# A helical minibinder against a fructose-specific EIIB component

The starting design is a 68-residue minibinder that rests its second and third helices against the PTS system fructose-specific EIIB component of Bacillus subtilis.

Target: MMNIVLARIDDRFIHGQILTRWIKVHAADRIIVVSDDIAQDEMRKTLILSVAPSNVKASAVSVSKMAKAFHSPRYEGVTAMLLFENPSDIVSLIEAGVPIKTVNVGGMRFENHRRQITKSVSVTEQDIKAFETLSDKGVKLELRQLPSDASEDFVQILRNVTK

Starting binder: GMSEYMKLFLEYGKVLDKAIEKGADADKTYPIFWTQVKIANKLPPKEKKEAGEILLKQAKELFEKAAQ

A model of the two together, with the target as the first chain:
């Protein structure tokens, strides 16, 4: 099975030094953007992947295609960082049989009509439900922009703001 | 001539270019950029190709904040 070394929510996806620092820490072979919406949008997909570092393979796939790839013997021993734009796609991926134990919440800040939770994270009601579902499934949610930053308990932060 | 969506696309592009030039952060630049992408998806094929080239150049400027 594929070795998932990071599952990160960052709606800026592949951006410069932030992602490069995470790749270096985890020694990832590839970056996989997992989003049903992006997988259907060839222009967004092309633009997001165009800025991937040259030393790492990058792709964008649907949740179902990611689940198939995870279980495929063709990817045995491959290390991957997964990037998501929302927590709902992570819930779907876990329900499709891909074990995710920790989610790094990096950024969710470029949508109108969102409720601000932290400087870097704003959410819809659907996002809140998905984060609670992840927590109920035993997934650890950490707020952390850079590997050098302190890890913060995102579920506690979310509940304090939304109570 | 130029379609109405192409005119709107180019206007958003001017706003984005000014924002980048002034050093606006991602909270201001990314919504403009992704709005341009949504507009570009509605363009007829010839204009969509042209818009895609513009967007690719802008994406490299916007997403490659690598000097950090």

Binder F33, W34, V37, L55 and L56 gather around a target helix bearing M43, R44, L47 and I48, while the start of helix 2 reaches the target loops carrying R12 and R109. All structures and binding effects here are computed, and none has been tested by experiment. Each trial alters the parent sequence, the best design up to that point.

## Helices 2 and 3 along the target helix

Trial 1. Following Y30N and G52L, predicted binding is enhanced. Position 30 gives up its packing against target R12 and F110, while L52 reaches target M43, T46 and L47, where glycine made no lasting contact. Added hydrophobic burial is a plausible cause, though the two effects cannot be separated. Both substitutions are carried forward.

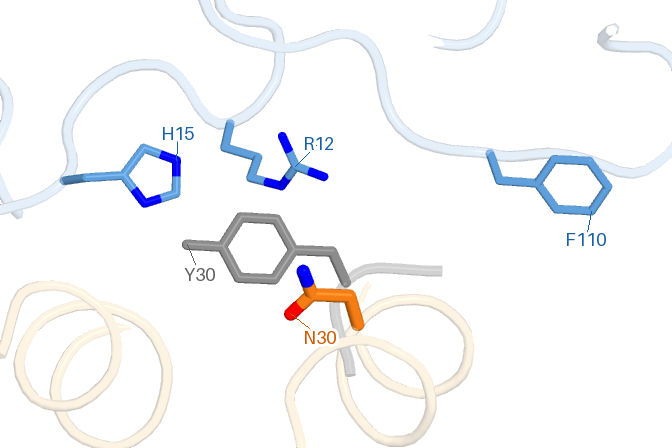
Y30N near target R12, H15 and F110, with the old side chain gray, the new one orange and target residues blue. Here and below, any dashes link polar atoms that lie close in one sampled model; the text goes by what most predictions agree on, which may be fewer bonds.

Trial 2. I'd call K14D with N41Q a predicted winner for binding. Position 14, on helix 1, stays off the interface, and the longer Q41 preserves the hydrogen bond to target D41. The gains appear elsewhere: binder D25 and D27 engage target K119, and N30 meets target R12. Both substitutions join the parent sequence.

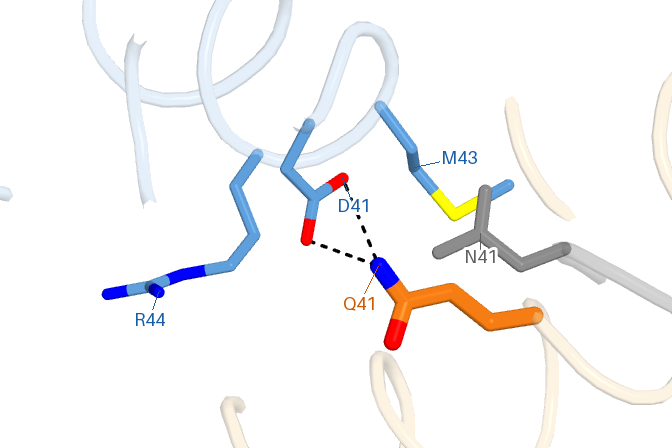
N41Q beside target D41, M43 and R44.

Trial 3. K38P and L56A are evaluated, and the result is a far looser binder than the parent sequence, as modeled. The salt bridge from K38 to target E111 disappears, and A56 only grazes target L47, which leucine covered. Proline may also distort helix 2. Neither is kept.

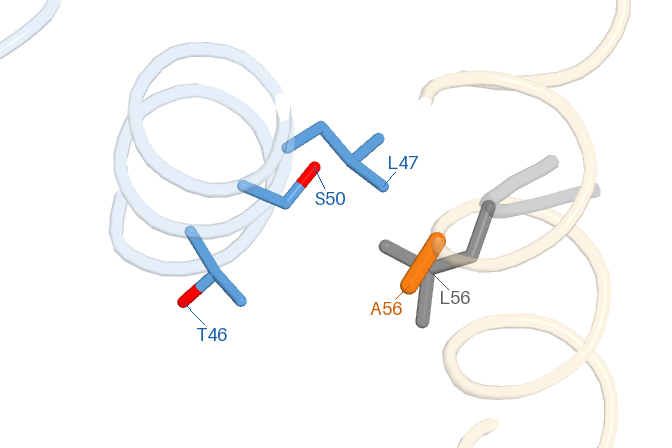
L56A beside target T46, L47 and S50.

Trial 4. Within the binder, A26P and Q41N sharply decrease predicted affinity and are discarded. P26 still lies against target H15 and N41 still bonds to target D41, so local contacts explain little. The contacts with target K119 and R12 gained in trial 2 are lost, however.

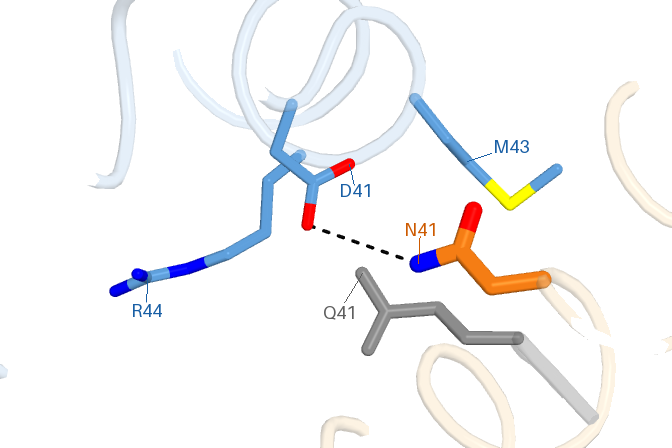
Q41N beside target D41, M43 and R44.

Trial 5. Modeling suggests that, upon F33L, Q41W and A66S, the binder loses much of its affinity. Previously F33 lay against target I14 and L47, Q41 bonded to target D41, and A66 skimmed the surface. The variant cannot be placed reliably, which leaves the cause open. The parent sequence stands.

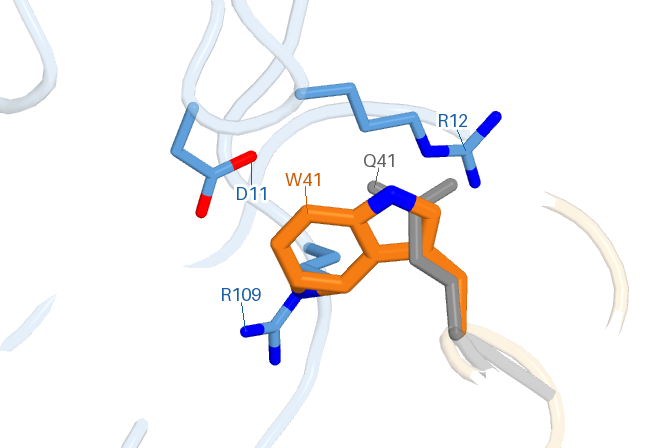
Q41W with target D11, R12 and R109, the old binder overlaid on the new pose.

Trial 6. Following V37L and A59K, predicted binding is greatly reduced. Position 37 keeps target M43 but loses L47, while K59 presses against target L47 and V51, perhaps an unfavorable place for a charge. The salt bridges to target R12 and K119 also break. The pair is dropped.

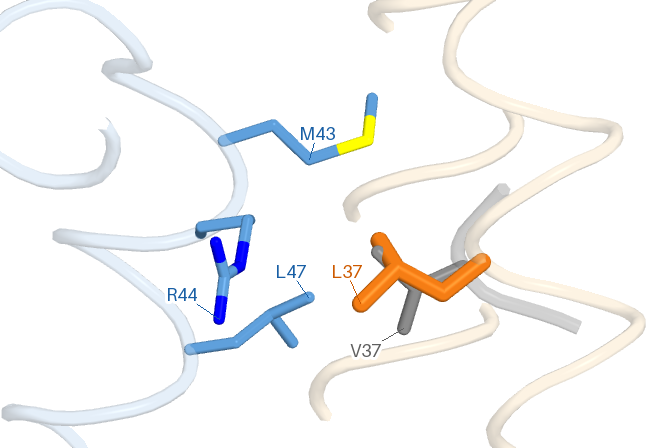
V37L among target M43, R44 and L47.

## The start of helix 2 and the target loops

Trial 7. I'd call D27T with K38N a predicted loser by a wide margin. D27 paired with target R12 and K38 with target E111, and neither neutral replacement finds a stable partner. Complementary charge appears to matter at one or both sites, and the charged residues stay.

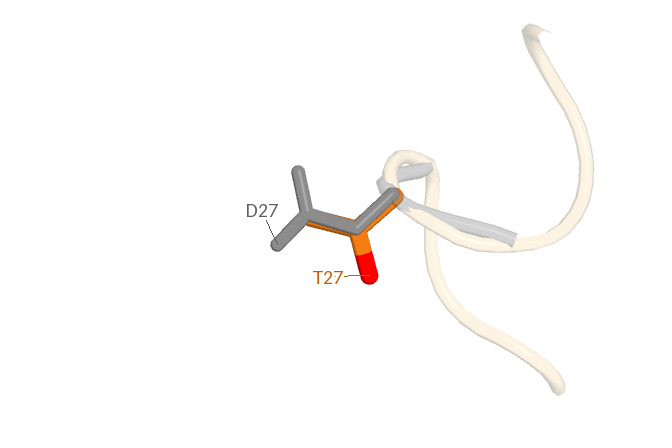
D27T, with the old binder overlaid on the new pose.

Trial 8. Under evaluation are A26L, D27Y and N30Y, and the resulting binder is predicted to be looser than the parent sequence. L26 touches target R12, and the tyrosines hydrogen-bond to the target backbone, Y27 at K119 and Y30 at D11 and R12. These additions may not repay the lost salt bridges to target R12 and K119. None is retained.

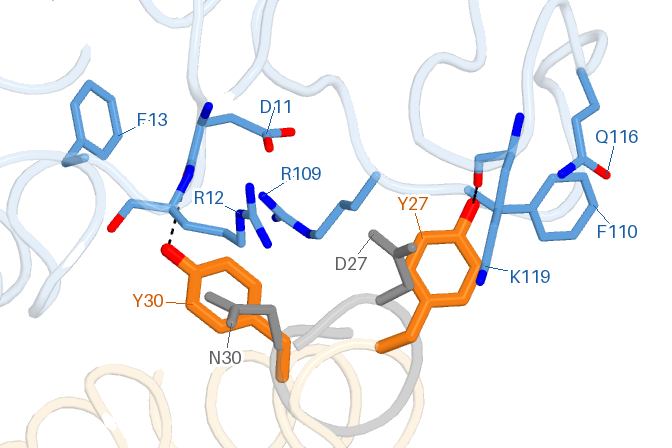
D27Y and N30Y among target D11, R12, R109 and K119.

Trial 9. Within the binder, L16F, K22N and P31S increase predicted affinity, and all three are carried forward. Positions 16 and 22 make no lasting target contact, and S31, like the proline, only brushes target R109. Binder N30 gains a hydrogen bond to the backbone of target R12, although contacts with target K119 lapse. The benefit may be indirect, through the seating of helix 2.

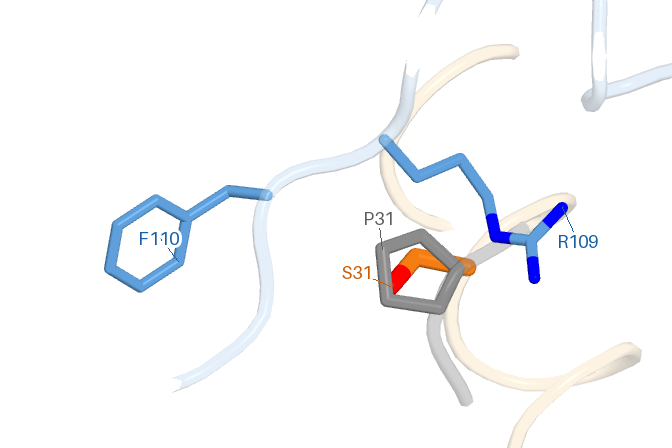
P31S near target R109 and F110.

Trial 10. Modeling suggests that, upon E11K and N30D, the binder loses affinity. Position 11 stays clear of the target. D30 forms a salt bridge with target R12 but forfeits asparagine's hydrogen bonds to the backbone of target R12 and I14. An amide can donate hydrogen bonds where a carboxylate cannot, which may outweigh the added attraction. Neither is adopted.

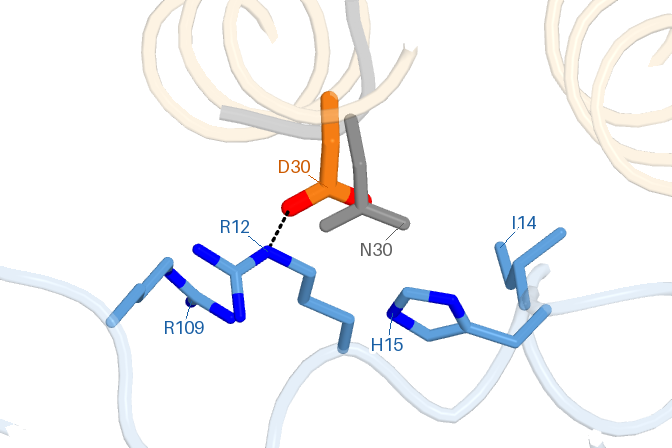
N30D among target R12, I14, H15 and R109.

## The hydrophobic center and its rim

Trial 11. Following K48F and L55M, predicted binding falls steeply, and the pair is set aside. K48 lay along target M43 and L55 against target L47. Hydrophobic replacements look reasonable for such partners, but the variant has no dependable pose from which to explain the loss.

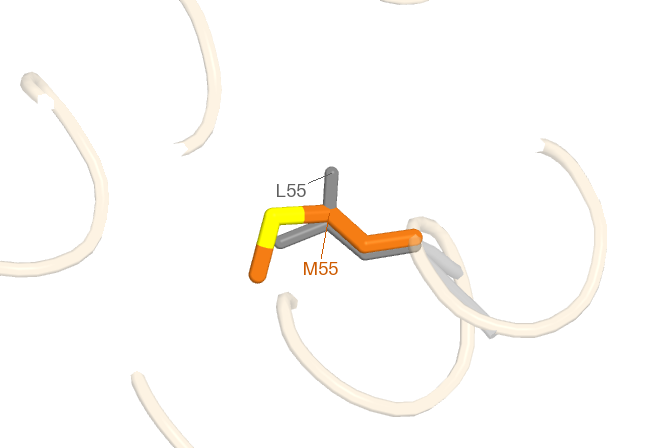
L55M, with the old binder overlaid on the new pose.

Trial 12. I'd call F33Y, W34Y and A67L together a heavy loser for predicted binding. In the parent sequence, which stands, W34 bonds to the backbone of target R12 and nestles among target F13, I14, R44, I48 and R109, whereas A67 is peripheral. Y34 may fill that site poorly, and Y33 would bring a hydroxyl toward target I14 and L47, but the variant's placement is uncertain.

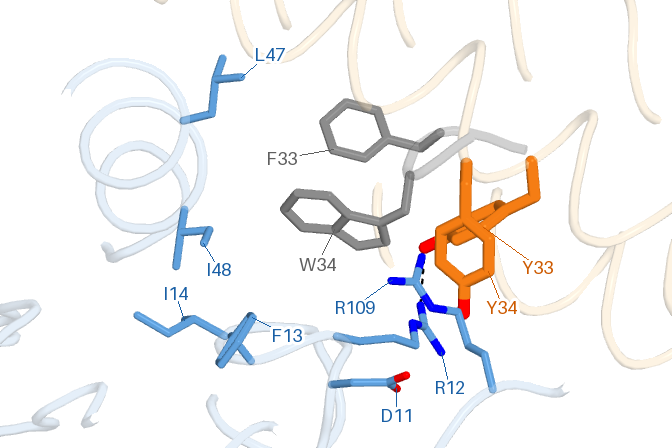
W34Y and F33Y among target R12, F13, I14, L47 and I48.

Trial 13. The substitutions evaluated are A26H, N30S and Q68Y, and the binder is expected to be about as tight as the parent sequence. H26 bonds to the backbone of target I14, and Y68 reaches target Q17, I18, Q145 and L146. Conversely, S30 lacks asparagine's bonds to the target backbone, and K38 parts from target E111. Gains and losses may cancel, and the parent sequence is unchanged.

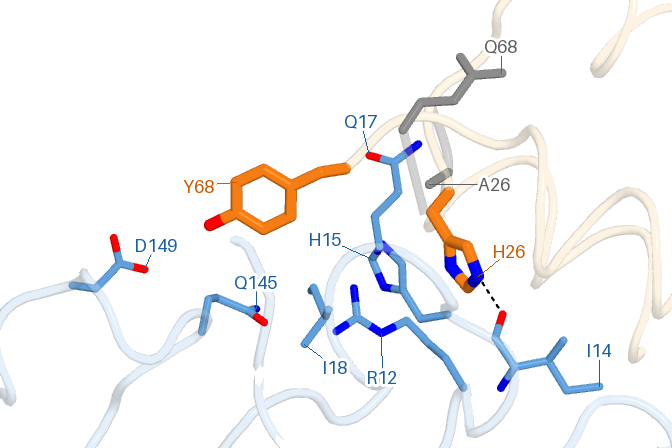
Q68Y and A26H with target I14, H15, Q17, I18 and Q145, the old binder overlaid on the new pose.

Trial 14. Within the binder, D27E, N30M and W34D greatly decrease predicted affinity and are not kept. No trustworthy arrangement emerges. All three original residues engaged target R12; methionine lacks the amide of N30, and aspartate would put a charge in the largely nonpolar site of W34, so several causes are plausible.

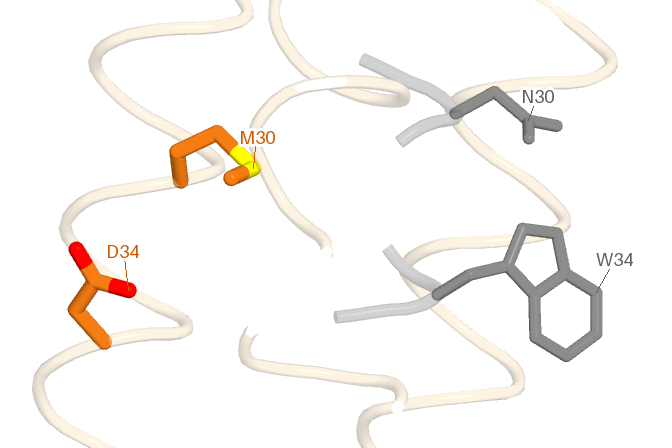
W34D and N30M, with the old binder overlaid on the new pose.

Trial 15. Modeling suggests that, upon N30Y and Q41N, the binder loses a great deal of affinity. The replaced amides bonded to the target's R12 loop and D41, respectively, and the new contacts are too uncertain to read. Each substitution has already appeared in a losing combination, and neither is taken up.

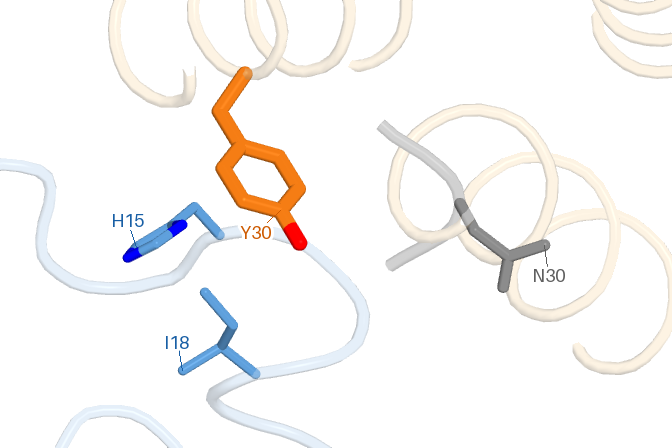
N30Y with target H15 and I18, the old binder overlaid on the new pose.

Trial 16. Following D27Y and L62W, predicted binding is reduced. W62 rests on target I14 as leucine did. Y27 exchanges the salt bridge with target R12 for hydrogen bonds to target R12 and Q145, while N30 loses its bond to target I14. As in trial 8, tyrosine seems a poor replacement for the charge. The parent sequence remains.

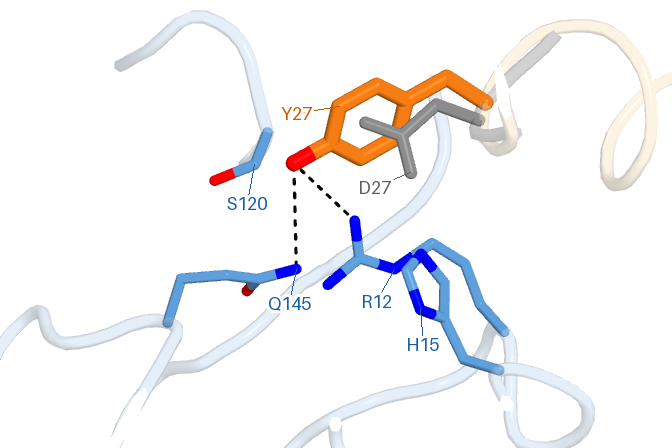
D27Y among target R12, H15, S120 and Q145.

Trial 17. K38N and L55Y are evaluated together, giving a binder predicted to be much looser than the parent sequence. Asparagine cannot form the salt bridge to target E111, and tyrosine may crowd target L47 where leucine fitted. Without a reliable pose, both explanations are conjecture. Neither is kept.

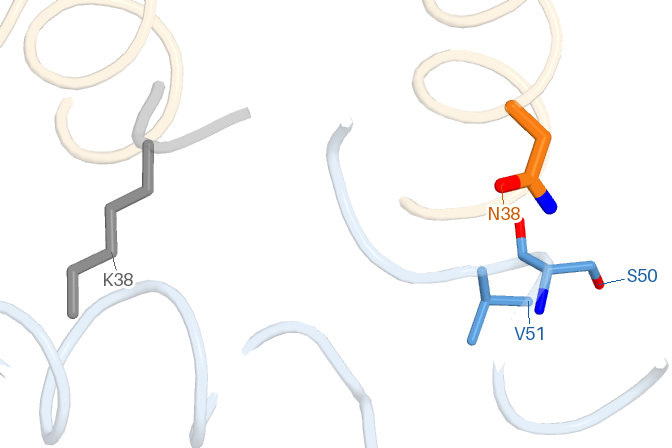
K38N with target S50 and V51, the old binder overlaid on the new pose.

Trial 18. Within the binder, D17E, A26P and S31D strongly decrease predicted affinity and are discarded. The original residues touched the target lightly or not at all, and the variant's position is unresolved, so contacts offer no explanation. A26P also figured in the large loss of trial 4, again in company.

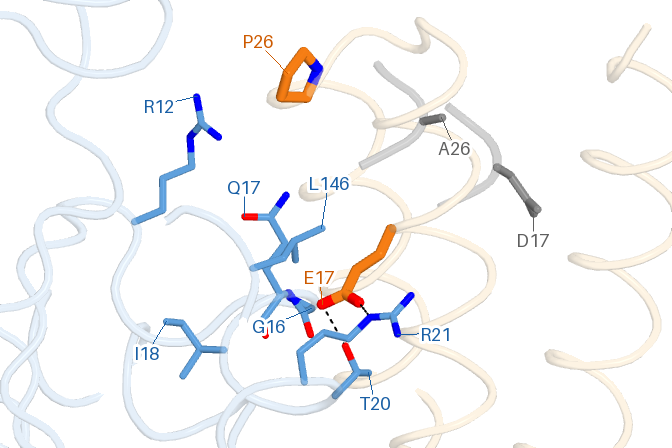
D17E and A26P with target R12, Q17, I18 and R21, the old binder overlaid on the new pose.

Trial 19. Modeling suggests that, upon A59W, L62F and F63N, the binder loses affinity. W59 makes fuller contact with target L47 and V51 than alanine did, but position 62 leaves target I14 and position 63 leaves target G16. Binder N30 also loses its backbone partners, and F33 its hold on target I14. Loosening at this loop may outweigh the gain on the helix, and none of the three is kept.

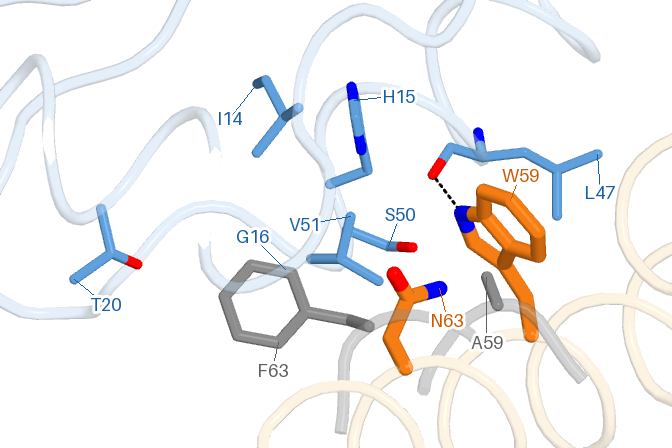
F63N and A59W among target I14, G16, L47 and V51.

## The whole interface

The best design is that of trial 9, predicted to bind far better than the start. It carries K14D, L16F, K22N, Y30N, P31S, N41Q and G52L.

Final binder: GMSEYMKLFLEYGDVFDKAIENGADADKTNSIFWTQVKIAQKLPPKEKKEALEILLKQAKELFEKAAQ

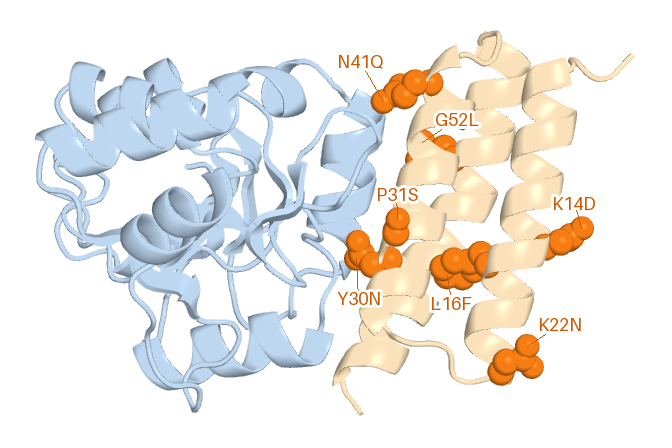
The final complex, with the target pale blue, the binder pale orange and side chains that differ from the start as orange spheres.

The predictions favor a hydrophobic center with aromatic anchors. Binder W34 sits between the target's R12 loop and its helix, F33 spans target I14 and L47, and V37, L52, L55 and L56 surround target L47. Binder A40 and K48 cover target M43, while L62, F63 and A66 extend the surface to target I14, H15, G16 and V51.

At the rim, they favor matched polar groups: aspartate at 27 for target R12, lysine at 38 for target E111, glutamine at 41 for target D41, and a small amide at 30 for the backbone of target R12 and I14.

They disfavor combinations that remove those charges, replace W34, put proline at 26 or 38, or place lysine against the hydrophobic patch. Larger aromatic residues at the interface can add contacts without improving predicted binding. Because every trial combines substitutions, each preference at a single position remains an inference.